User: The target is an SCO family protein: MMNRQFYSRAVALLILLGFPLGFFFYYKQKIDALPHQAKTVQTFWNTPYFKYQTQNGDSLSADDLKGFIYVADFIYTNCGSMCPNLSKTMSDIETNFTDNQKLKLVSFSVDPERDSVPALKQYAARFGARDGKWYFLRGQKDSVLRMAEEGFKLPVVANDHPMAGDEFAHSERIVLVDANGMIRGFYNGFEKDRVDSLNNNIAKLLVELQGTLPL

The starting nanobody, numbered sequentially like the target, is: QVQLVESGGGMVQPGGSLRLSCAASGFTFDDSYMSWVRRAPGKGPEWVSTIASKTGNPYYADSVKGRFTISRDNAKNTLYLQMNSLKPEDTALYYCARLGTSDDSYSNKDYWGQGTQVTVSS

Computed backbone of the complex, before any changes:
């Protein structure tokens, strides 16, 4: 009598857990087996959470960027060669999409000890960054470097022969992130064909943001 | 309210040309990015091209670069797609699309037209 009730409850629990799990794996298998219904921009993985101080002294988090497509890079203001050229590419992207409010730009400083709020504000002004569109973020060095390496999977490489302004060797890549916080691509910011592809994929993601084609 | 009406589709031979038009109403056309999206038989939607609102900067899918030209006439609230060197792979239902702005609360139906058919076959 007690064994019968225990057995009946155990069977009910197996059914309640087994059906959702079986449905989940079946549905996942069906989703994974579907042919690509559209030629969408590739998907990679979610960005990590972050919350950092902007060049205006306020705060910006990954959650504040939900609903916006953005491009991200990693810079420091005392960089002597690569960062200004990468920031010029970012400035060109800002200009290309100046009249669209769904695209944002984000530059993470990897050198918070020298990149103060006033230093980032001055750097932002140098490249024509507009408030509310292009953010320069600073946080604790270890936090930003860990986010870059583990979250964005962009290696931070120490320069074997560091010189003033070359203390960090890191990716020349610009990262494209969609409105759900999913990384959609990595683009060499110094190669014209890659930057052209990035701009086209921004435009493509702007269409994807508004949802599926109607029935 | 919002209406997007495509026209200019038809049948052409490979290598031919067509010009699609999209008449827009019920929103501020000058402030909207406009796009073309196509759906081929048995396939999902494919982005073709986008044109910026005020700058007029065009953007193209790799499959159509050099063959298609997007343009807009803000005075006539009309979007165009000039399609040259057409291939059988371009056969699809072509939709005009407006891109939403941060101030829009329109439904998804307000972003898309009903489409115009393009068929490329010999």
């Amino acid at each position: 009598m007690m064994n019968r009730q225990f057995y009946s409850r155990a069977v009910a629990l197996l059914i309640l857990l087994g059906f959702p799990l079986g449905f989940f794996f079946y549905y996942k298998q069906k989703i994974d087996a579907l042919p690509h219904q559209a030629k969408t921009v590739q998907t990679f993985w979610n960005t990590p959470y972050f919350k950092y101080q902007t060049q205006n002294g306020d705060s910006l988090s990954a959650d504040d960027l939900k609903g916006f497509i953005y491009v991200a890079d990693f810079i420091y203001t005392n960089c002597g060669s690569m960062c200004p050229n990468l920031s010029k590419t970012m400035s060109d992207i800002e200009t290309n999409f100046t009249d669209n409010q769904k695209l944002k730009l984000v530059s993470f400083s990897v050198d918070p000890e020298r990149d103060s709020v006033p230093a980032l504000k001055q750097y932002a002004a140098r490249f024509g960054a507009r408030d509310g569109k292009w953010y320069f973020l600073r946080g604790q060095k270890d936090s930003v470097l860990r986010m870059a390496e583990e979250g964005f999977k962009l290696p931070v490489v120490a320069n074997d022969h560091p010189m003033a302004g070359d203390e960090f060797a890191h990716s020349e890549r610009i990262v494209l992130v969609d409105a759900n916080g999913m990384i959609r691509g990595f683009y060499n910011g110094f190669e014209k064909d890659r930057v052209d592809s990035l701009n086209n994929n921004i435009a493509k993601l702007l269409v994807e943001l508004q949802g599926t084609l109607p029935l | 309210q919002v209406q997007l009406v495509e026209s200019g589709g038809g049948m052409v031979q490979p290598g031919g040309s067509l010009r699609l038009s999209c008449a827009a109403s019920g929103f501020t056309f000058d402030d909207s990015y406009m796009s073309w999206v196509r759906r081929a038989p048995g396939k999902g939607p494919e982005w073709v091209s986008t044109i910026a609102s005020k700058t007029g900067n065009p953007y193209y899918a790799d499959s159509v670069k050099g063959r298609f030209t997007i343009s807009r006439d803000n005075a006539k609230n009309t979007l165009y797609l000039q399609m040259n060197s057409l291939k059988p792979e371009d056969t699809a239902l072509y939709y005009c699309a407006r891109l939403g702005t941060s101030d829009d609360s329109y439904s998804n139906k307000d972003y898309w037209g009903q489409g115009t058919q393009v068929t490329v076959s010999s």

Reply: Every structure and binding outcome here is predicted, and none is measured.

User: What does S53V do in the binder's CDR2?

Reply: It is predicted to be very harmful. Binder Ser53 hydrogen-bonds to Asp99 in a target loop, whereas the valine variant has no reliable placement. Valine lacks a hydroxyl to offer the carboxylate, a likely cause. The starting design remains the template, the best so far, on which each trial builds.

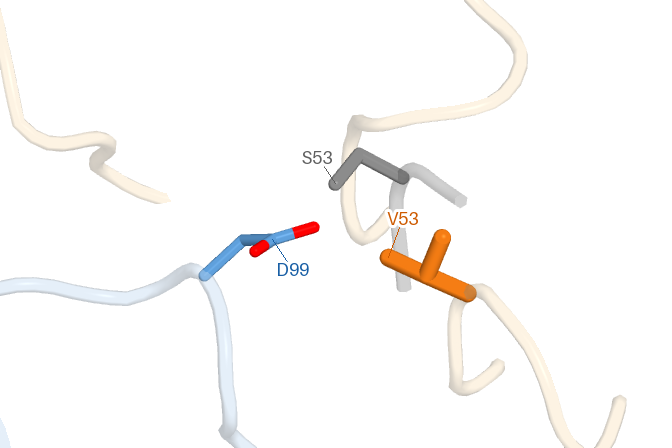
S53V beside target Asp99, with the old side chain gray, the new one orange and target residues blue. In every panel, a dashed line is a polar contact in that particular model; the discussion ignores those that don't recur across predictions.

User: And A52Y in CDR2 with N108L in CDR3?

Reply: The pair comes out far behind in the prediction and is dropped. Binder Ala52 has no consistent contact and Asn108 only grazes target Gln210. The variant's pose is uncertain, so the contacts cannot show which change is responsible.

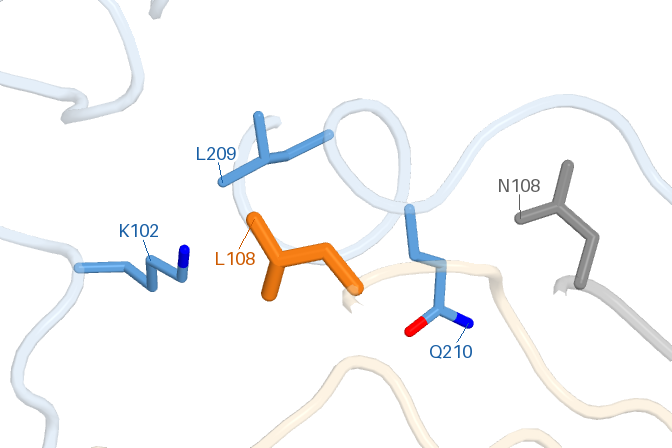
N108L laid onto the template's pose, near target Lys102, Leu209 and Gln210.

User: What about T55V and Y59D, both in CDR2?

Reply: They are predicted to destabilize the complex greatly, so the template stands. Binder Thr55 hardly reaches the target, but Tyr59 rests against the target's helical residues Phe97, Asn199, Asn200 and Ala203. The variant finds no dependable pose. Trading that broad ring for a short, charged group is a plausible cause, though untested alone.

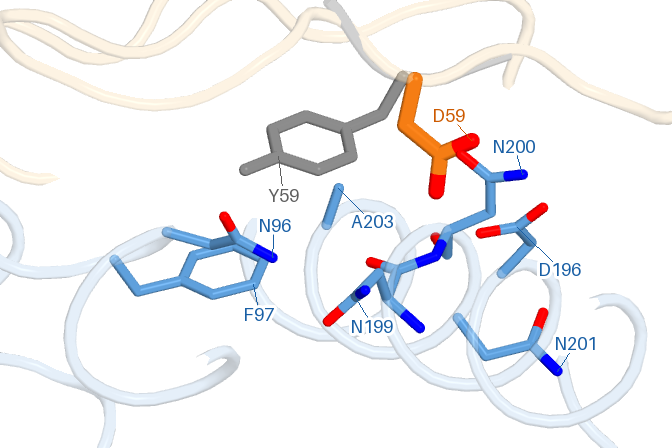
Y59D laid onto the template's pose, near target Phe97, Asn199, Asn200 and Ala203.

User: How do Y33N in CDR1 and Y111T in CDR3 fare?

Reply: Together they are predicted to be harmless, with no gain to keep. Binder Tyr33 lies against target Phe97, Asp99 and Asn100, while the smaller Asn33 only skims that region. Binder Thr111 preserves the tyrosine's contact with target Gln210. Binder Arg39 loses target Leu213, but binder Thr55 and Tyr59 gain hydrogen bonds to target Asn96, perhaps compensating.

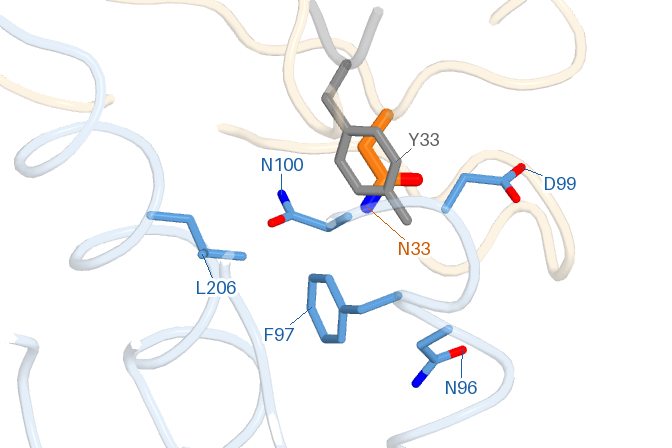
Y33N with target Asn96, Phe97, Asp99 and Asn100.

User: What does Y111H do alone?

Reply: It falls far behind the template in the prediction. Binder Tyr111 leans on target Gln210, and with histidine the binder cannot be placed reliably. Smaller size seems an insufficient reason, since threonine is tolerated alongside Y33N.

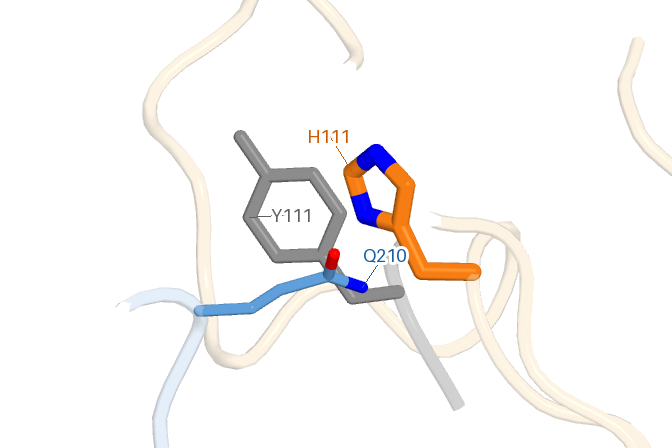
Y111H beside target Gln210.

User: And Y111F?

Reply: This is also predicted to be very harmful, so binder Tyr111 stays. Phenylalanine retains a ring that could meet target Gln210, yet no trustworthy pose emerges. The hydroxyl shared by tyrosine and threonine may matter, but the contacts show no bond from it.

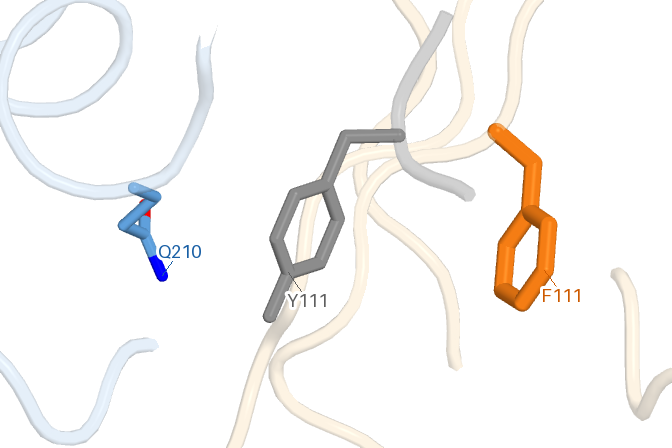
Y111F beside target Gln210.

User: What happens with G100N in CDR3?

Reply: It comes out ahead in the prediction and becomes the template. Binder residue 100 keeps its backbone hydrogen bond to target Gln210. Binder Thr101 now meets target Asn100 and pairs backbones with target Gln101, while binder Asp110 reaches target Gln210. Binder Thr50, Arg98 and Leu99 give up interactions with target Ala203, Gln210 and Leu206, respectively. Replacing flexible glycine may favor a CDR3 shape that follows the target loop.

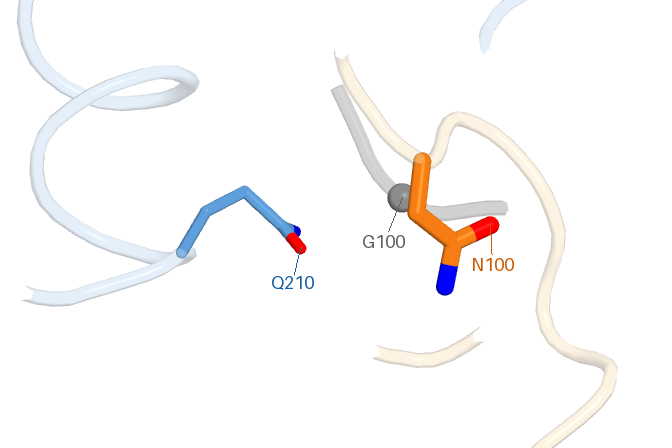
G100N beside target Gln210.

User: What about Y33W?

Reply: The change is predicted to stabilize the complex greatly, and it joins the template. By this stage binder Tyr33 packs only against target Asn100. Trp33 covers target Phe97, Asp99 and Asn100 and hydrogen-bonds to Asp99. The larger indole probably suits this patch by combining a broad surface with an NH donor.

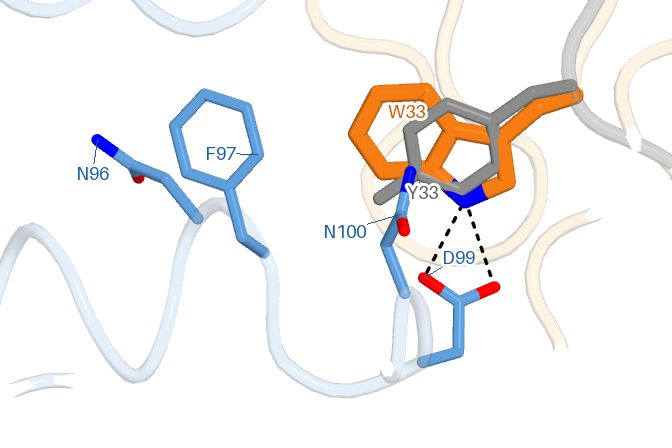
Y33W with target Phe97, Asp99 and Asn100.

User: How does the trial with T101A and S102G in CDR3 go?

Reply: It comes out behind in the prediction, and neither change is kept. Binder Ala101 retains threonine's contacts with target Asn100 and Gln101. Binder Gly102, however, loses serine's backbone hydrogen bond to target Lys102. Glycine may loosen this stretch, although the trial does not separate the changes.

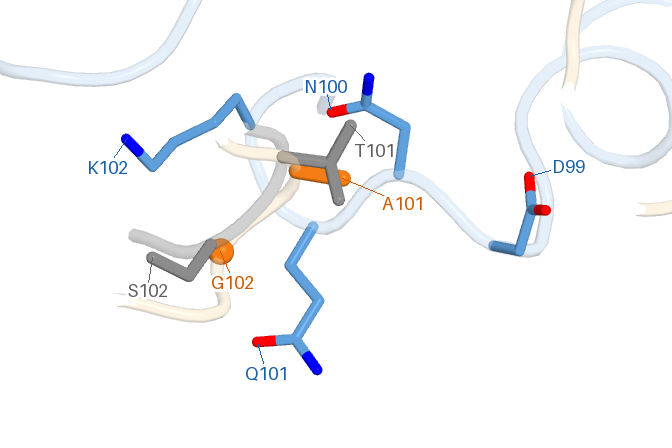
T101A and S102G with target Asn100, Gln101 and Lys102.

User: And D103G with D110G, also in CDR3?

Reply: This pair is predicted to be helpful and is carried forward. Binder Asp103 sits against target Phe68 and Gln101 and forms a salt bridge with target Lys104. Gly103 loses the bridge and most of that contact. Binder Gly110 replaces aspartate's packing against target Gln210 with a backbone hydrogen bond, and binder Asp104 and Asn108 gain hydrogen bonds to target Lys102. Extra flexibility may let the loop form these bonds, but neither change can be credited alone.

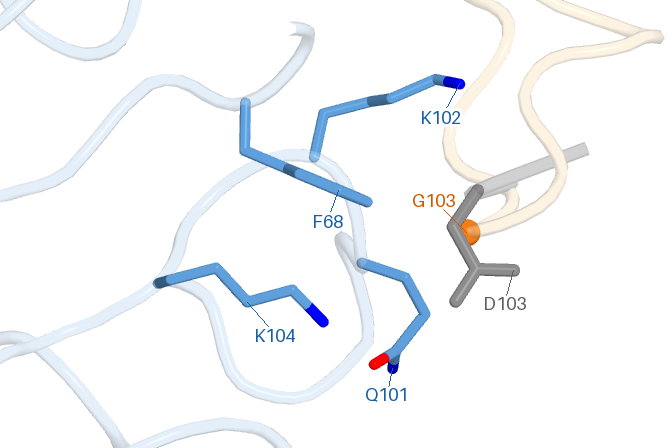
D103G with target Phe68, Gln101, Lys102 and Lys104.

User: What does T55H do in CDR2?

Reply: It comes out level in the prediction, leaving the template unchanged. Binder Thr55 brushes target Thr95 and Asn96, and His55 holds no lasting contact, suggesting a peripheral position. Binder Lys54 loses its backbone hydrogen bond to target Asp99 at no evident cost.

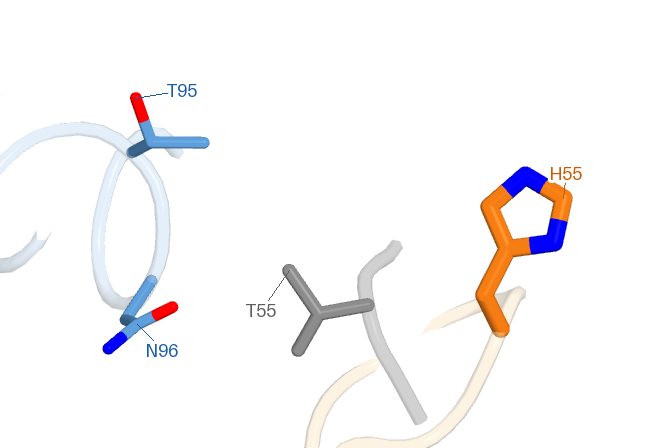
T55H near target Thr95 and Asn96.

User: And K109H in CDR3?

Reply: It is predicted to be harmless but is not adopted. Either side chain only grazes target Gln210, so the lysine's charge seems dispensable. A new contact between binder Glu46 and target Lys39 brings no clear benefit.

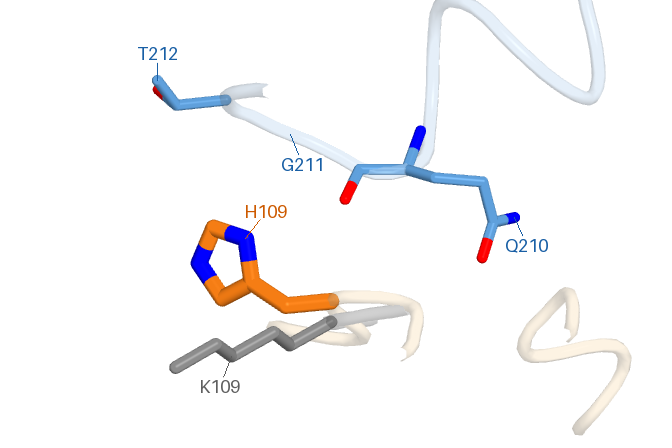
K109H near target Gln210, Gly211 and Thr212.

User: What about N100S in the binder?

Reply: The prediction puts it even with the template, which keeps asparagine. The backbone hydrogen bond to target Gln210 persists, and binder Arg39 picks up target Pro214 and Leu215. This fits a position that acts through its backbone more than through a particular side chain.

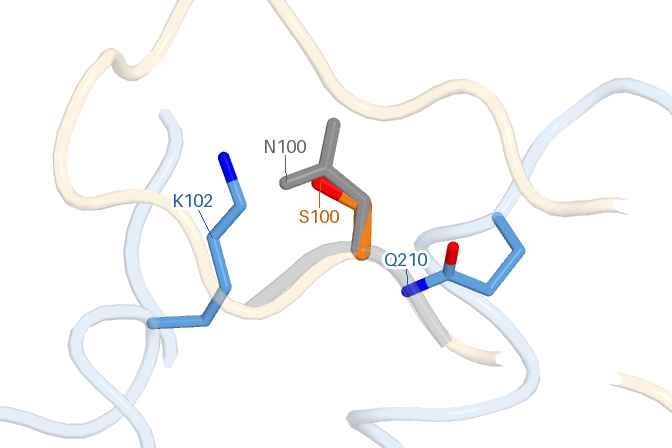
N100S with target Lys102 and Gln210.

User: How do T50N in CDR2 and G103H in CDR3 fare?

Reply: They are predicted to be very harmful and are discarded. Binder Thr50 and Gly103 touch the target only lightly. Binder Asn50 hydrogen-bonds to the backbone of target Ala203, and binder His103 settles against target Gln101. Binder Trp33 and Tyr59 also gain interactions, so the contacts do not explain the loss.

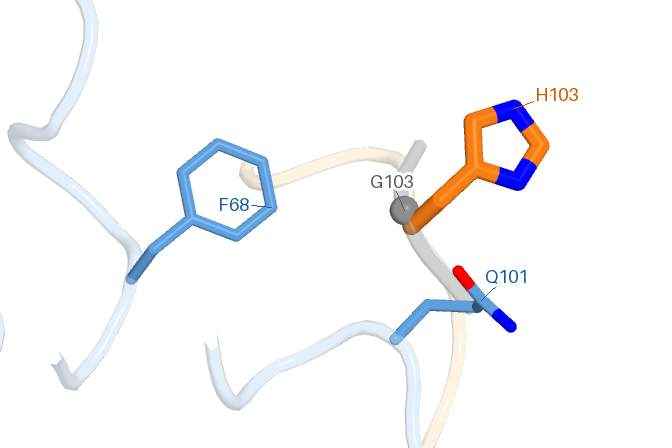
G103H with target Phe68 and Gln101.

User: What does N108Y do?

Reply: It is predicted to be neutral, and the template stands. Binder Asn108 hydrogen-bonds to target Lys102, whereas Tyr108 lies against target Leu209. The hydrophobic contact may roughly repay the lost polar one.

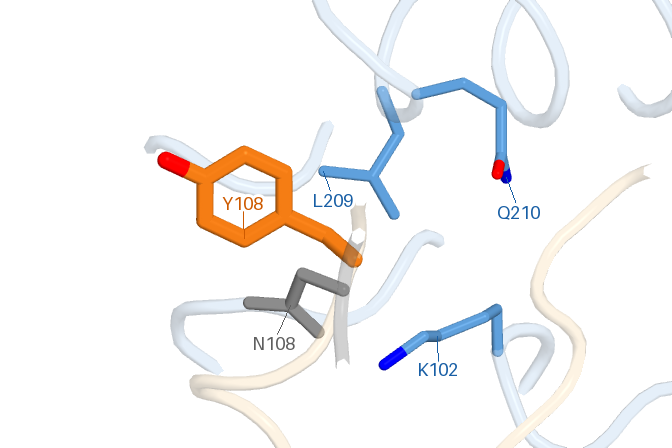
N108Y with target Lys102, Leu209 and Gln210.

User: And N100Q with G103I?

Reply: They tie with the template in the prediction and are not kept. Binder Gln100 retains the backbone bond to target Gln210, and binder Arg98 regains its own. Binder Ile103 fits more closely than glycine against target Phe68 and Gln101, adding a backbone bond to the latter. Binder Ser102, Asp104 and Asn108 all lose their bonds to target Lys102, which may cancel those gains.

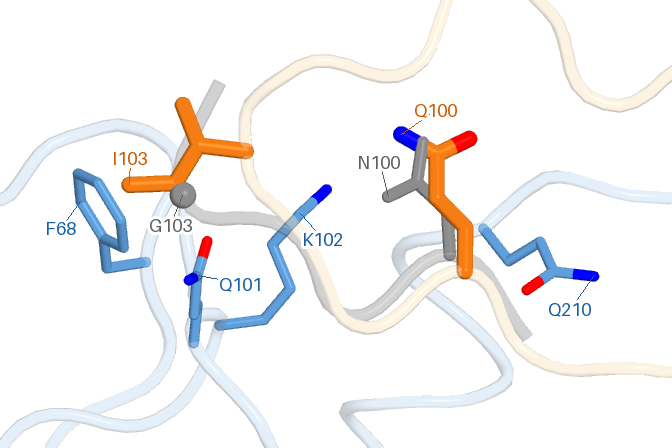
G103I and N100Q with target Phe68, Gln101, Lys102 and Gln210.

User: Which design ranks best overall?

Reply: The template carrying Y33W, G100N, D103G and D110G, which comes out far ahead of the start in the prediction: QVQLVESGGGMVQPGGSLRLSCAASGFTFDDSWMSWVRRAPGKGPEWVSTIASKTGNPYYADSVKGRFTISRDNAKNTLYLQMNSLKPEDTALYYCARLNTSGDSYSNKGYWGQGTQVTVSS

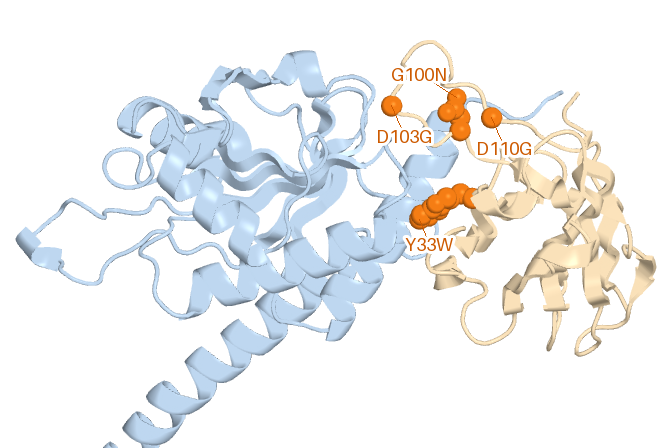
The whole final complex, with the target pale blue, the binder pale orange and side chains that differ from the start as orange spheres.

User: What does this target want from a binder?

Reply: The predictions favor hydrogen-bond donors around target Asp99, namely a large aromatic one at binder Trp33 and a small hydroxyl at binder Ser53. Binder Trp47 and Tyr59 supply aromatic surface along the target helix around Asn200 and Ala203, while binder Val37, Pro45, Tyr95 and Trp112 give target Leu213 a hydrophobic setting.

In CDR3, they favor backbone hydrogen bonds to target Gln101, Lys102 and Gln210. Asparagine or serine suits binder position 100, and glycines at 103 and 110 together outperform aspartates. Binder positions 55 and 109 tolerate histidine, and 108 accepts tyrosine.

They disfavor valine at binder position 53, histidine or phenylalanine at 111, and the pairs A52Y with N108L, T55V with Y59D, T101A with S102G, and T50N with G103H. Added contacts alone do not ensure stronger predicted binding.